The binder in this study covered a mostly helical surface of a bacterial ABM domain-containing protein, where two helices form a hydrophobic patch bordered by charged side chains.

Target sequence: MDHVLIIHSVRDYAAWKQVFDEAAALRRRAGELSYQLLRDEHDANRVVHFSRWTSLAEARAFFESPGLEEIRRRAGVEAPEFNYLHGLEQGTL

Starting minibinder, 69 residues: MIDEIIEILEELAEIAKERGDKSAYKVIVYYLKRLREYRKKGANSKRAEIFLEQVRFFIREYIRQIESQ

A model of the two together, with the target as the first chain:
């Protein structure tokens, strides 16, 4: 199972979240199957988007598109880190 | 309805230029180039459809931002 881990700071969580939610249908069409949205324990504006994707190639094309890059910048995203991950194991304890 | 999207982007390109919004202008010009290529080829694949949805999303967000200022 392929995953994408995105870590970034946002200047205004509520404003960023509105854009994030409005992109949900588009992400589904592009290949995002599910996601977790998390934040740093101490910095509420350091946000983690961990998602499962049909294909890393499609996820990369989606997240690295010039238009989405500009939308993220205008939404207050700072220093985004993108990690494209192949699954090794998933378990429950 | 690629022609309608192109017309909207042409108007937004002028707005971005008047506002001095160089980064938005560059994205709009990129989208116009890609859309004109799709139109010339008559492209109607799933990839082309997702691209059009990305362009529509950008247009909506840019207009919303401009109107909120």
């Amino acid at each position: 199972m392929d995953h994408v881990l995105i870590i970034h700071s946002v200047r205004d969580y509520a404003a960023w979240k509105q854009v994030f939610d409005e992109a949900a249908a588009l992400r589904r069409r592009a290949g995002e199957l599910s996601y977790q949205l998390l934040r740093d324990e101490h910095d509420a504006n350091r946000v983690v988007h961990f998602s499962r994707w049909t294909s890393l190639a499609e996820a990369r094309a989606f997240f690295e598109s010039p238009g989405l890059e500009e939308i993220r910048r205008r939404a207050g995203v700072e220093a985004p880190e993108f990690n494209y991950l192949h699954g090794l194991e998933q378990g429950t304890l | 309805m690629i022609d309608e999207i192109i017309e909207i982007l042409e108007e937004l390109a002028e707005i971005a230029k008047e506002r001095g919004d160089k980064s938005a202008y560059k994205v709009i010009v990129y989208y116009l180039k890609r859309l004109r290529e799709y139109r010339k080829k008559g492209a109607n694949s799933k990839r082309a459809e997702i691209f059009l949805e990305q362009v529509r999303f950008f247009i909506r967000e840019y207009i919303r931002q401009i109107e909120s200022q």

One target helix supplied Val19, Glu22, Ala23, Leu26, Arg29 and Ala30. The other, following Ser65 in a loop, supplied Pro66, Gly67, Leu68, Glu70, Ile71, Arg73 and Arg74. The binder faced them with its second and third helices.

All structures and binding outcomes here were computed by a structure prediction model, not measured. Each variant was built on the running best, initially the starting design, and every change was to the binder.

## Variant 1

Changing Val27 to Tyr and Tyr30 to Met probably impaired binding, the model predicted. Both positions lay on helix 2. Tyr27 kept valine's contacts with target Pro66 and Glu70 and added Gly67, while Met30 still lay against target Pro66. Binder Glu61 lost its contact with target Ile71, but these modest shifts did not clearly explain the decline.

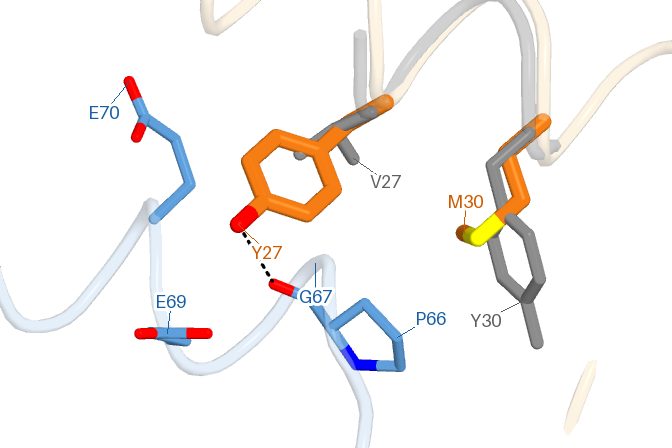
Val27 to Tyr and Tyr30 to Met near target Pro66, Gly67 and Glu70, with old side chains gray, new ones orange and target residues blue. Here and below, any dashes link polar atoms that lie close in one sampled model; the discussion ignores those that don't recur across predictions.

## Variant 2

After Phe57 to Ala and Glu61 to Lys, predicted binding fell far below the running best. From helix 3, Phe57 had covered target Glu22, Ala23, Leu26 and Ile71, whereas alanine only grazed Ile71. Lys61 turned a like-charge pairing with target Glu22 into a salt bridge, which apparently could not repay the loss of a ring spanning both target helices.

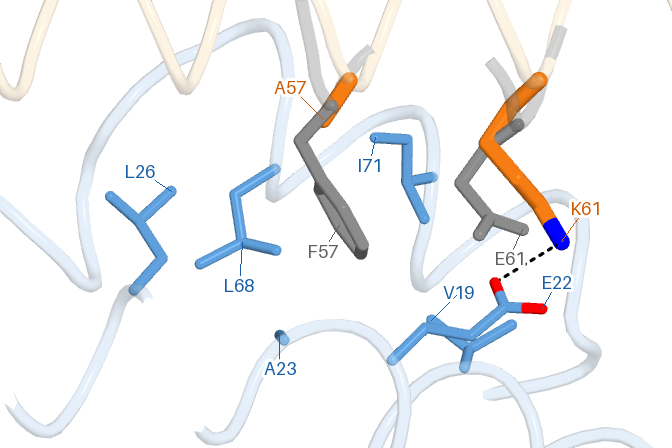
Phe57 to Ala and Glu61 to Lys, with target Glu22, Ala23, Leu26 and Ile71.

## Variant 3

Incorporating Asp21 to Leu, Phe58 to Asp and Arg64 to Ile was expected to reduce affinity sharply. The model could not place this binder reliably, so only the old contacts offered clues. Asp21, in a loop, had formed a salt bridge with target Arg74, and Arg64 another with target Glu22. Phe58 had rested on target Gly67, Glu70 and Ile71, where a carboxylate would plausibly be both costly to bury and repelled by the glutamate.

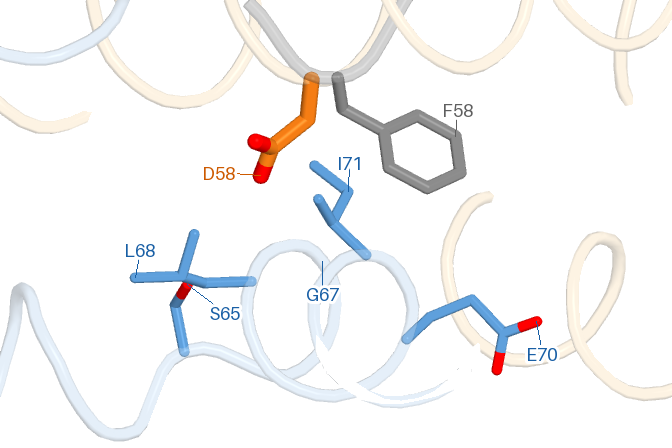
Phe58 to Asp, with target Gly67, Glu70 and Ile71.

## Variant 4

Against the running best, Phe57 to Met with Phe58 to His likely lost on predicted binding. Met57 held target Ala23 and Leu26 but gave up Glu22 and Ile71. His58 kept the same neighbours with a smaller, more polar ring. Thinner hydrophobic cover may have outweighed the new contacts that binder Gln54 made with target Ser65 and Leu68.

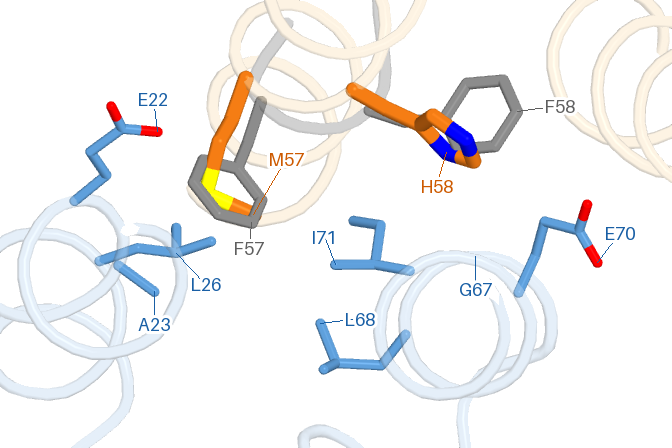
Phe57 to Met and Phe58 to His, with target Ala23, Leu26, Gly67 and Ile71.

## Variant 5

Asp21 to Arg with Glu53 to Asp probably weakened binding a great deal, as modelled. Arg21 put a positive charge near target Arg74, replacing a salt bridge with repulsion, and binder Val27 came away from target Glu70. On helix 3, the shorter Asp53 still paired with target Arg29, making the charge reversal the likelier cause, though it was not tested alone.

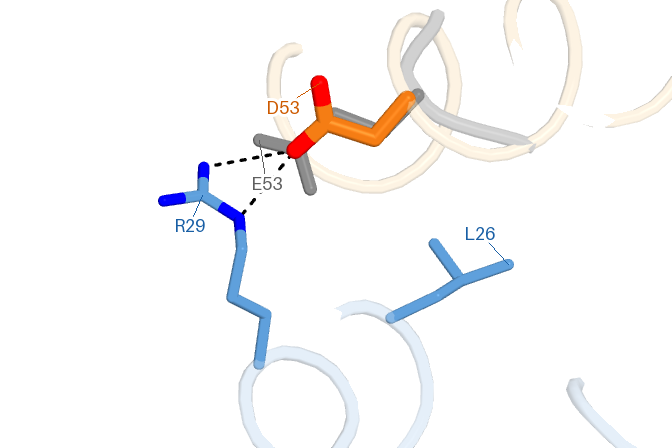
Glu53 to Asp, with target Leu26 and Arg29.

## Variant 6

Computed binding moved steeply downward after Phe57 to Tyr, Tyr62 to Asn and Gln65 to Tyr, all on helix 3. Tyr57 exchanged target Glu22 for Leu68 and brought a hydroxyl into largely nonpolar surroundings. Asn62 scarcely reached target Arg74, on which the old ring had rested, and Tyr65 touched that arginine without glutamine's hydrogen bond. Any of these could have contributed.

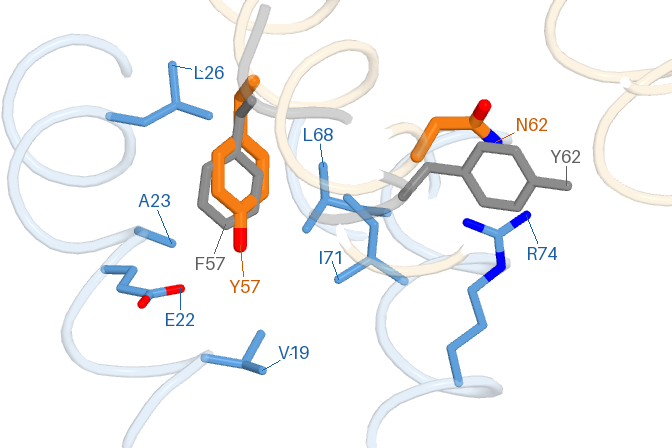
Phe57 to Tyr and Tyr62 to Asn, with target Leu26, Leu68, Ile71 and Arg74.

## Variant 7

Introducing Ile50 to Tyr and Glu53 to Thr was predicted to reduce affinity. Tyr50 settled against target Leu26, Arg29 and Ala30, which isoleucine had only brushed. Thr53 also met target Leu26, but offered Arg29 a hydrogen bond in place of a salt bridge. Binder Tyr31 lost its hydrogen bond to the backbone of target Gly67. The added packing seemingly did not offset these polar losses.

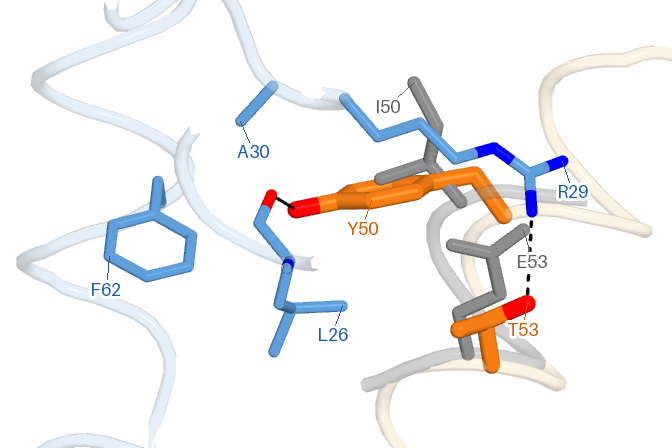
Ile50 to Tyr and Glu53 to Thr, with target Leu26, Arg29 and Ala30.

## Variant 8

Ser23 to Leu with Tyr31 to His likely trailed the running best in modelled binding. Ser23 had hydrogen-bonded to target Glu70 and Arg73, while leucine, lacking a hydroxyl, simply leaned on Arg73. The shorter His31 hardly reached target Gly67, losing tyrosine's packing and its hydrogen bond to that backbone. Both changes plausibly loosened the hold of helix 2.

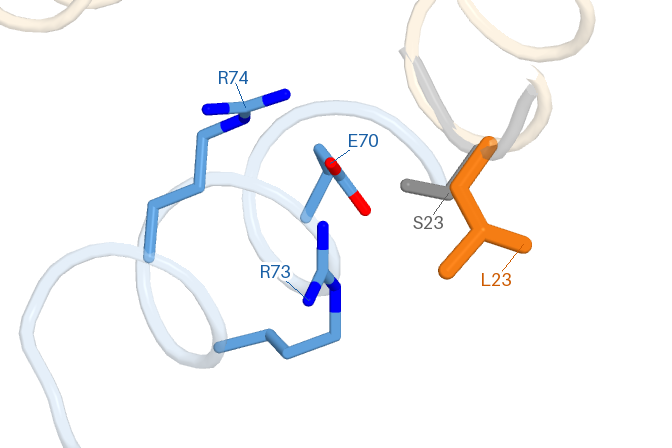
Ser23 to Leu, with target Glu70, Arg73 and Arg74.

## Variant 9

Phe58 to Met and Tyr62 to Trp together probably impaired binding, according to the prediction. Met58 stayed on target Gly67 and Ile71 but left Glu70. Trp62, despite its size, only skimmed target Glu70 and Arg74, where tyrosine had lain against the arginine. Shape appeared to matter here, since a larger ring helps little unless it can sit against its partner.

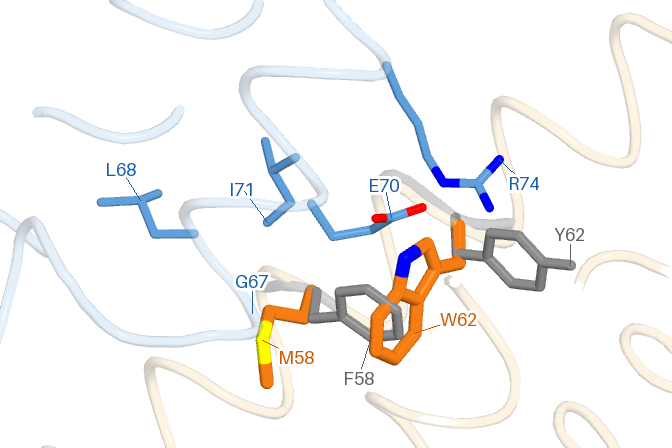
Phe58 to Met and Tyr62 to Trp, with target Gly67, Glu70, Ile71 and Arg74.

## Variant 10

With Arg47 to Lys and Tyr62 to Ile, predicted binding moved upward, and this variant became the running best. Neither side chain at binder position 47 made lasting contact with the target. Ile62 lay against target Arg74, as tyrosine had. A compact aliphatic group may suit the hydrocarbon stem of arginine, but the contacts themselves did not explain the gain.

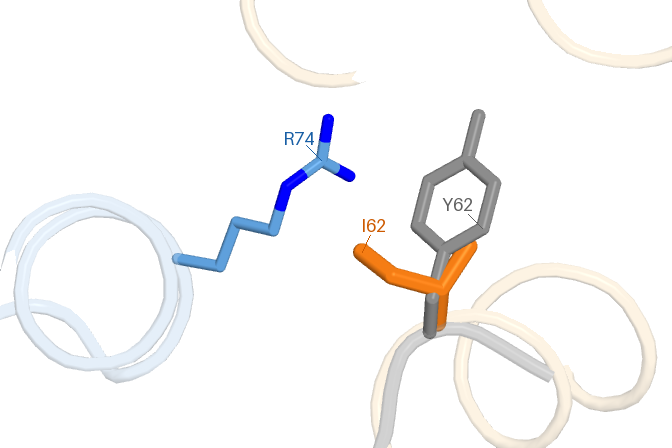
Tyr62 to Ile beside target Arg74.

## Variant 11

Incorporating Ser23 to Glu, Gln54 to Glu and Glu67 to Ala was expected to boost affinity, and all three were carried forward. Glu54 kept glutamine's contact with target Leu26, added Leu68 and hydrogen-bonded to Ser65, whose hydroxyl is a natural partner for a carboxylate. Glu23 gave up serine's hydrogen bonds and lay against the like-charged target Glu70, while binder position 67 stayed clear of the interface. Glu54 seemed the likeliest source of the gain, though it was not isolated.

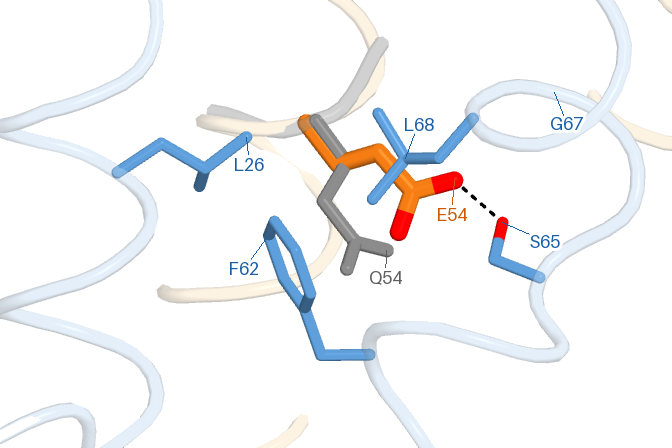
Gln54 to Glu, with target Leu26, Ser65 and Leu68.

## Variant 12

Against the running best, Arg56 to Ile with Glu61 to Phe likely won on predicted binding, and both changes were kept. Glu61 had touched target Ile71 while sitting near the negative Glu22. Phe61 removed that charge conflict and spread across target Val19, Ile71 and Arg74, plausibly extending the hydrophobic centre of the interface. Binder position 56 had no consistent target contact before or after, though an indirect effect remained possible.

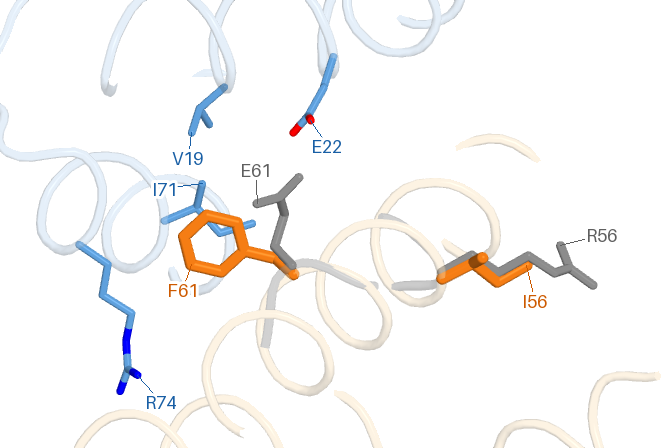
Glu61 to Phe and Arg56 to Ile, with target Val19, Glu22, Ile71 and Arg74.

## Variant 13

Glu54 to Ser with Gln65 to Met probably weakened binding, as computed. The short Ser54 made only glancing contact with target Leu26 and lost both Leu68 and the hydrogen bond to Ser65. Near the end of helix 3, Met65 could not reproduce glutamine's hydrogen bond to target Arg74. Either missing link may have mattered.

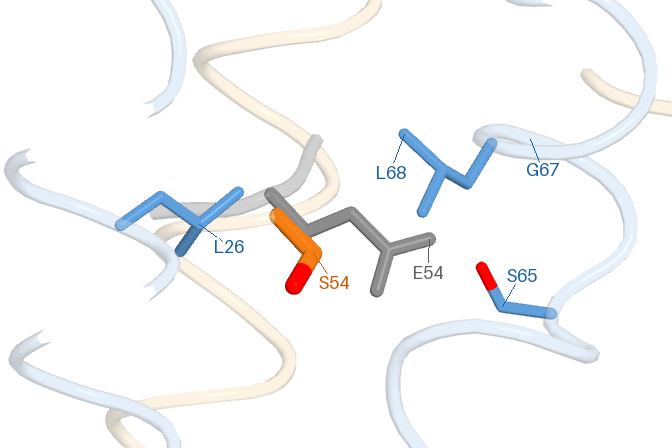
Glu54 to Ser, with target Leu26, Ser65 and Leu68.

## Variant 14

After Phe58 to Met and Ile62 to Phe, modelled binding dropped below the running best. Met58 retained target Ile71 but lost Gly67, while the binder's new Phe62 still met target Arg74. Glycine leaves its backbone exposed, and a flat ring may cover it better than a flexible chain. Methionine at 58 had now featured in two declines, each time with a change at 62.

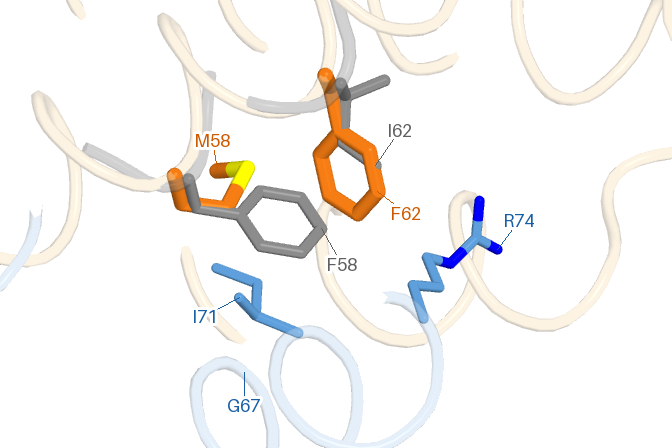
Phe58 to Met and Ile62 to Phe, with target Gly67, Ile71 and Arg74.

## Variant 15

Combining Tyr30 to Phe, Glu53 to Trp and Glu54 to Asn was predicted to lower affinity. Phe30 remained on target Pro66. Trp53 lay across target Leu26 and Arg29, but that arginine lost its salt bridges to binder positions 49 and 53. Asn54 hydrogen-bonded to the backbone of target Phe62, merely touched Ser65, and left Leu26 and Leu68. The new contacts apparently did not replace what the glutamates had provided.

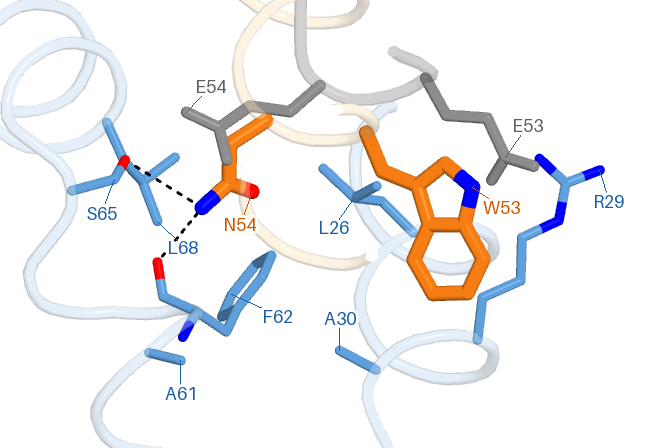
Glu54 to Asn and Glu53 to Trp, with target Leu26, Arg29, Phe62 and Ser65.

## Variant 16

Val27 to Lys with Glu54 to Met likely lost to the running best by a wide margin in predicted binding. Lys27 traded target Gly67 for Pro66 and formed a salt bridge with Glu70. Met54 touched target Leu26 and Phe62 but gave up Leu68 and the hydrogen bond to Ser65. That loss fitted the other replacements of Glu54, although a long lysine may also have suited valine's place poorly.

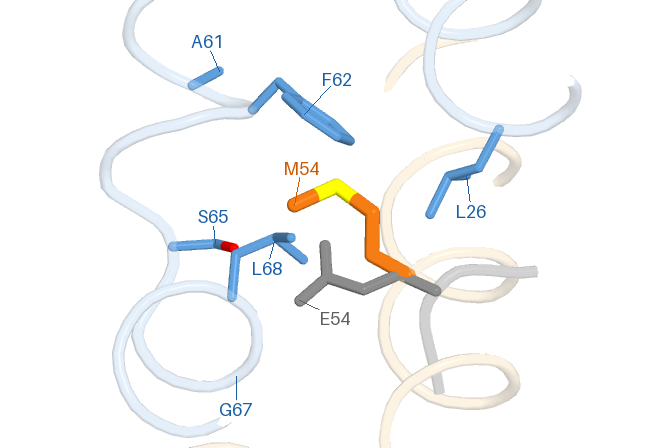
Glu54 to Met, with target Leu26, Phe62, Ser65 and Leu68.

## Variant 17

Tyr38 to Ile with Ile50 to Val probably made no real difference to predicted binding, and neither was kept. Position 38, on helix 2, had no persistent target contact in either form. Val50 rested on target Arg29 and Ala30, as Ile50 did in the running best, suggesting that isoleucine's extra carbon contributed little.

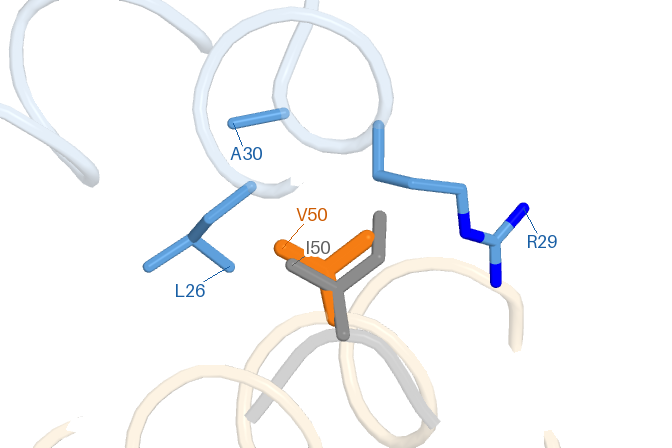
Ile50 to Val, with target Leu26, Arg29 and Ala30.

## Variant 18

Following Phe58 to Leu and Phe61 to Gln, computed binding moved far downward. Leu58 kept target Ile71 but no longer covered Gly67. Gln61 also kept target Ile71 and hydrogen-bonded to Glu22, but lost Val19 and Arg74. Binder Glu23 and Val27 shed some packing too. A new hydrogen bond seemed a poor exchange for two broad aromatic surfaces.

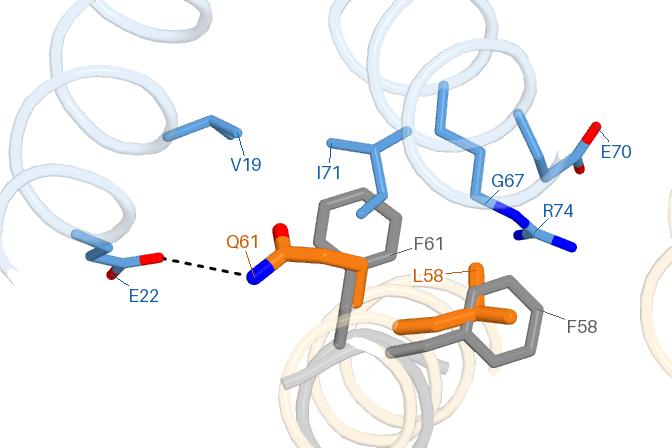
Phe61 to Gln and Phe58 to Leu, with target Val19, Glu22, Gly67 and Ile71.

## The final design

The best design overall was variant 12, which had a confidently modelled interface and far better predicted binding than the start. It carried Ser23 to Glu, Arg47 to Lys, Gln54 to Glu, Arg56 to Ile, Glu61 to Phe, Tyr62 to Ile and Glu67 to Ala.

Final sequence: MIDEIIEILEELAEIAKERGDKEAYKVIVYYLKRLREYRKKGANSKKAEIFLEEVIFFIRFIIRQIASQ

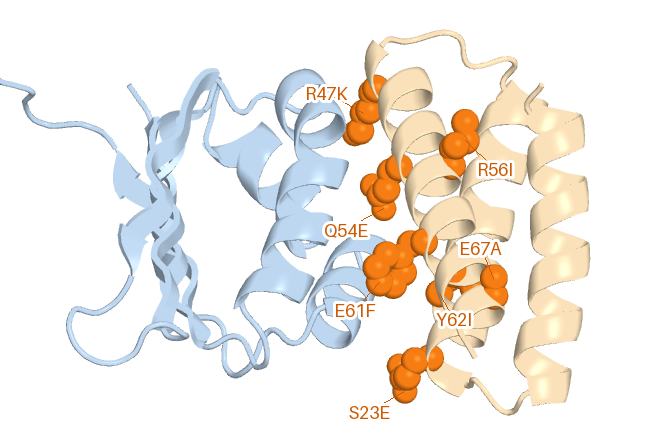
The final complex, with the target pale blue, the binder pale orange and side chains that differ from the start as orange spheres.

## What this target wanted

Because changes always came in groups, preferences at single positions remained inferences. The predictions favored an aromatic centre on binder helix 3, with Phe57, Phe58 and Phe61 gathered around target Ile71 and reaching target Leu26, Gly67 and Val19 respectively. Beside it, they favored Glu54, long enough to touch target Leu26 and Leu68 while hydrogen-bonding to Ser65.

At the rim, the favored design paired binder Glu49 and Glu53 with target Arg29, and binder Arg64 with target Glu22. It met target Arg74 with an acidic Asp21, an aliphatic Ile62 and a hydrogen-bonding Gln65. On helix 2, a small Val27 and aromatic Tyr30 and Tyr31 covered target Pro66, Gly67 and Glu70. Binder position 50 tolerated isoleucine or valine.

The predictions argued against smaller or more polar replacements for the central phenylalanines, positive charge at binder position 21, long side chains at 27, and removing the acids at 53 and 54. An added salt bridge or hydrogen bond did not rescue any variant that gave up central aromatic packing.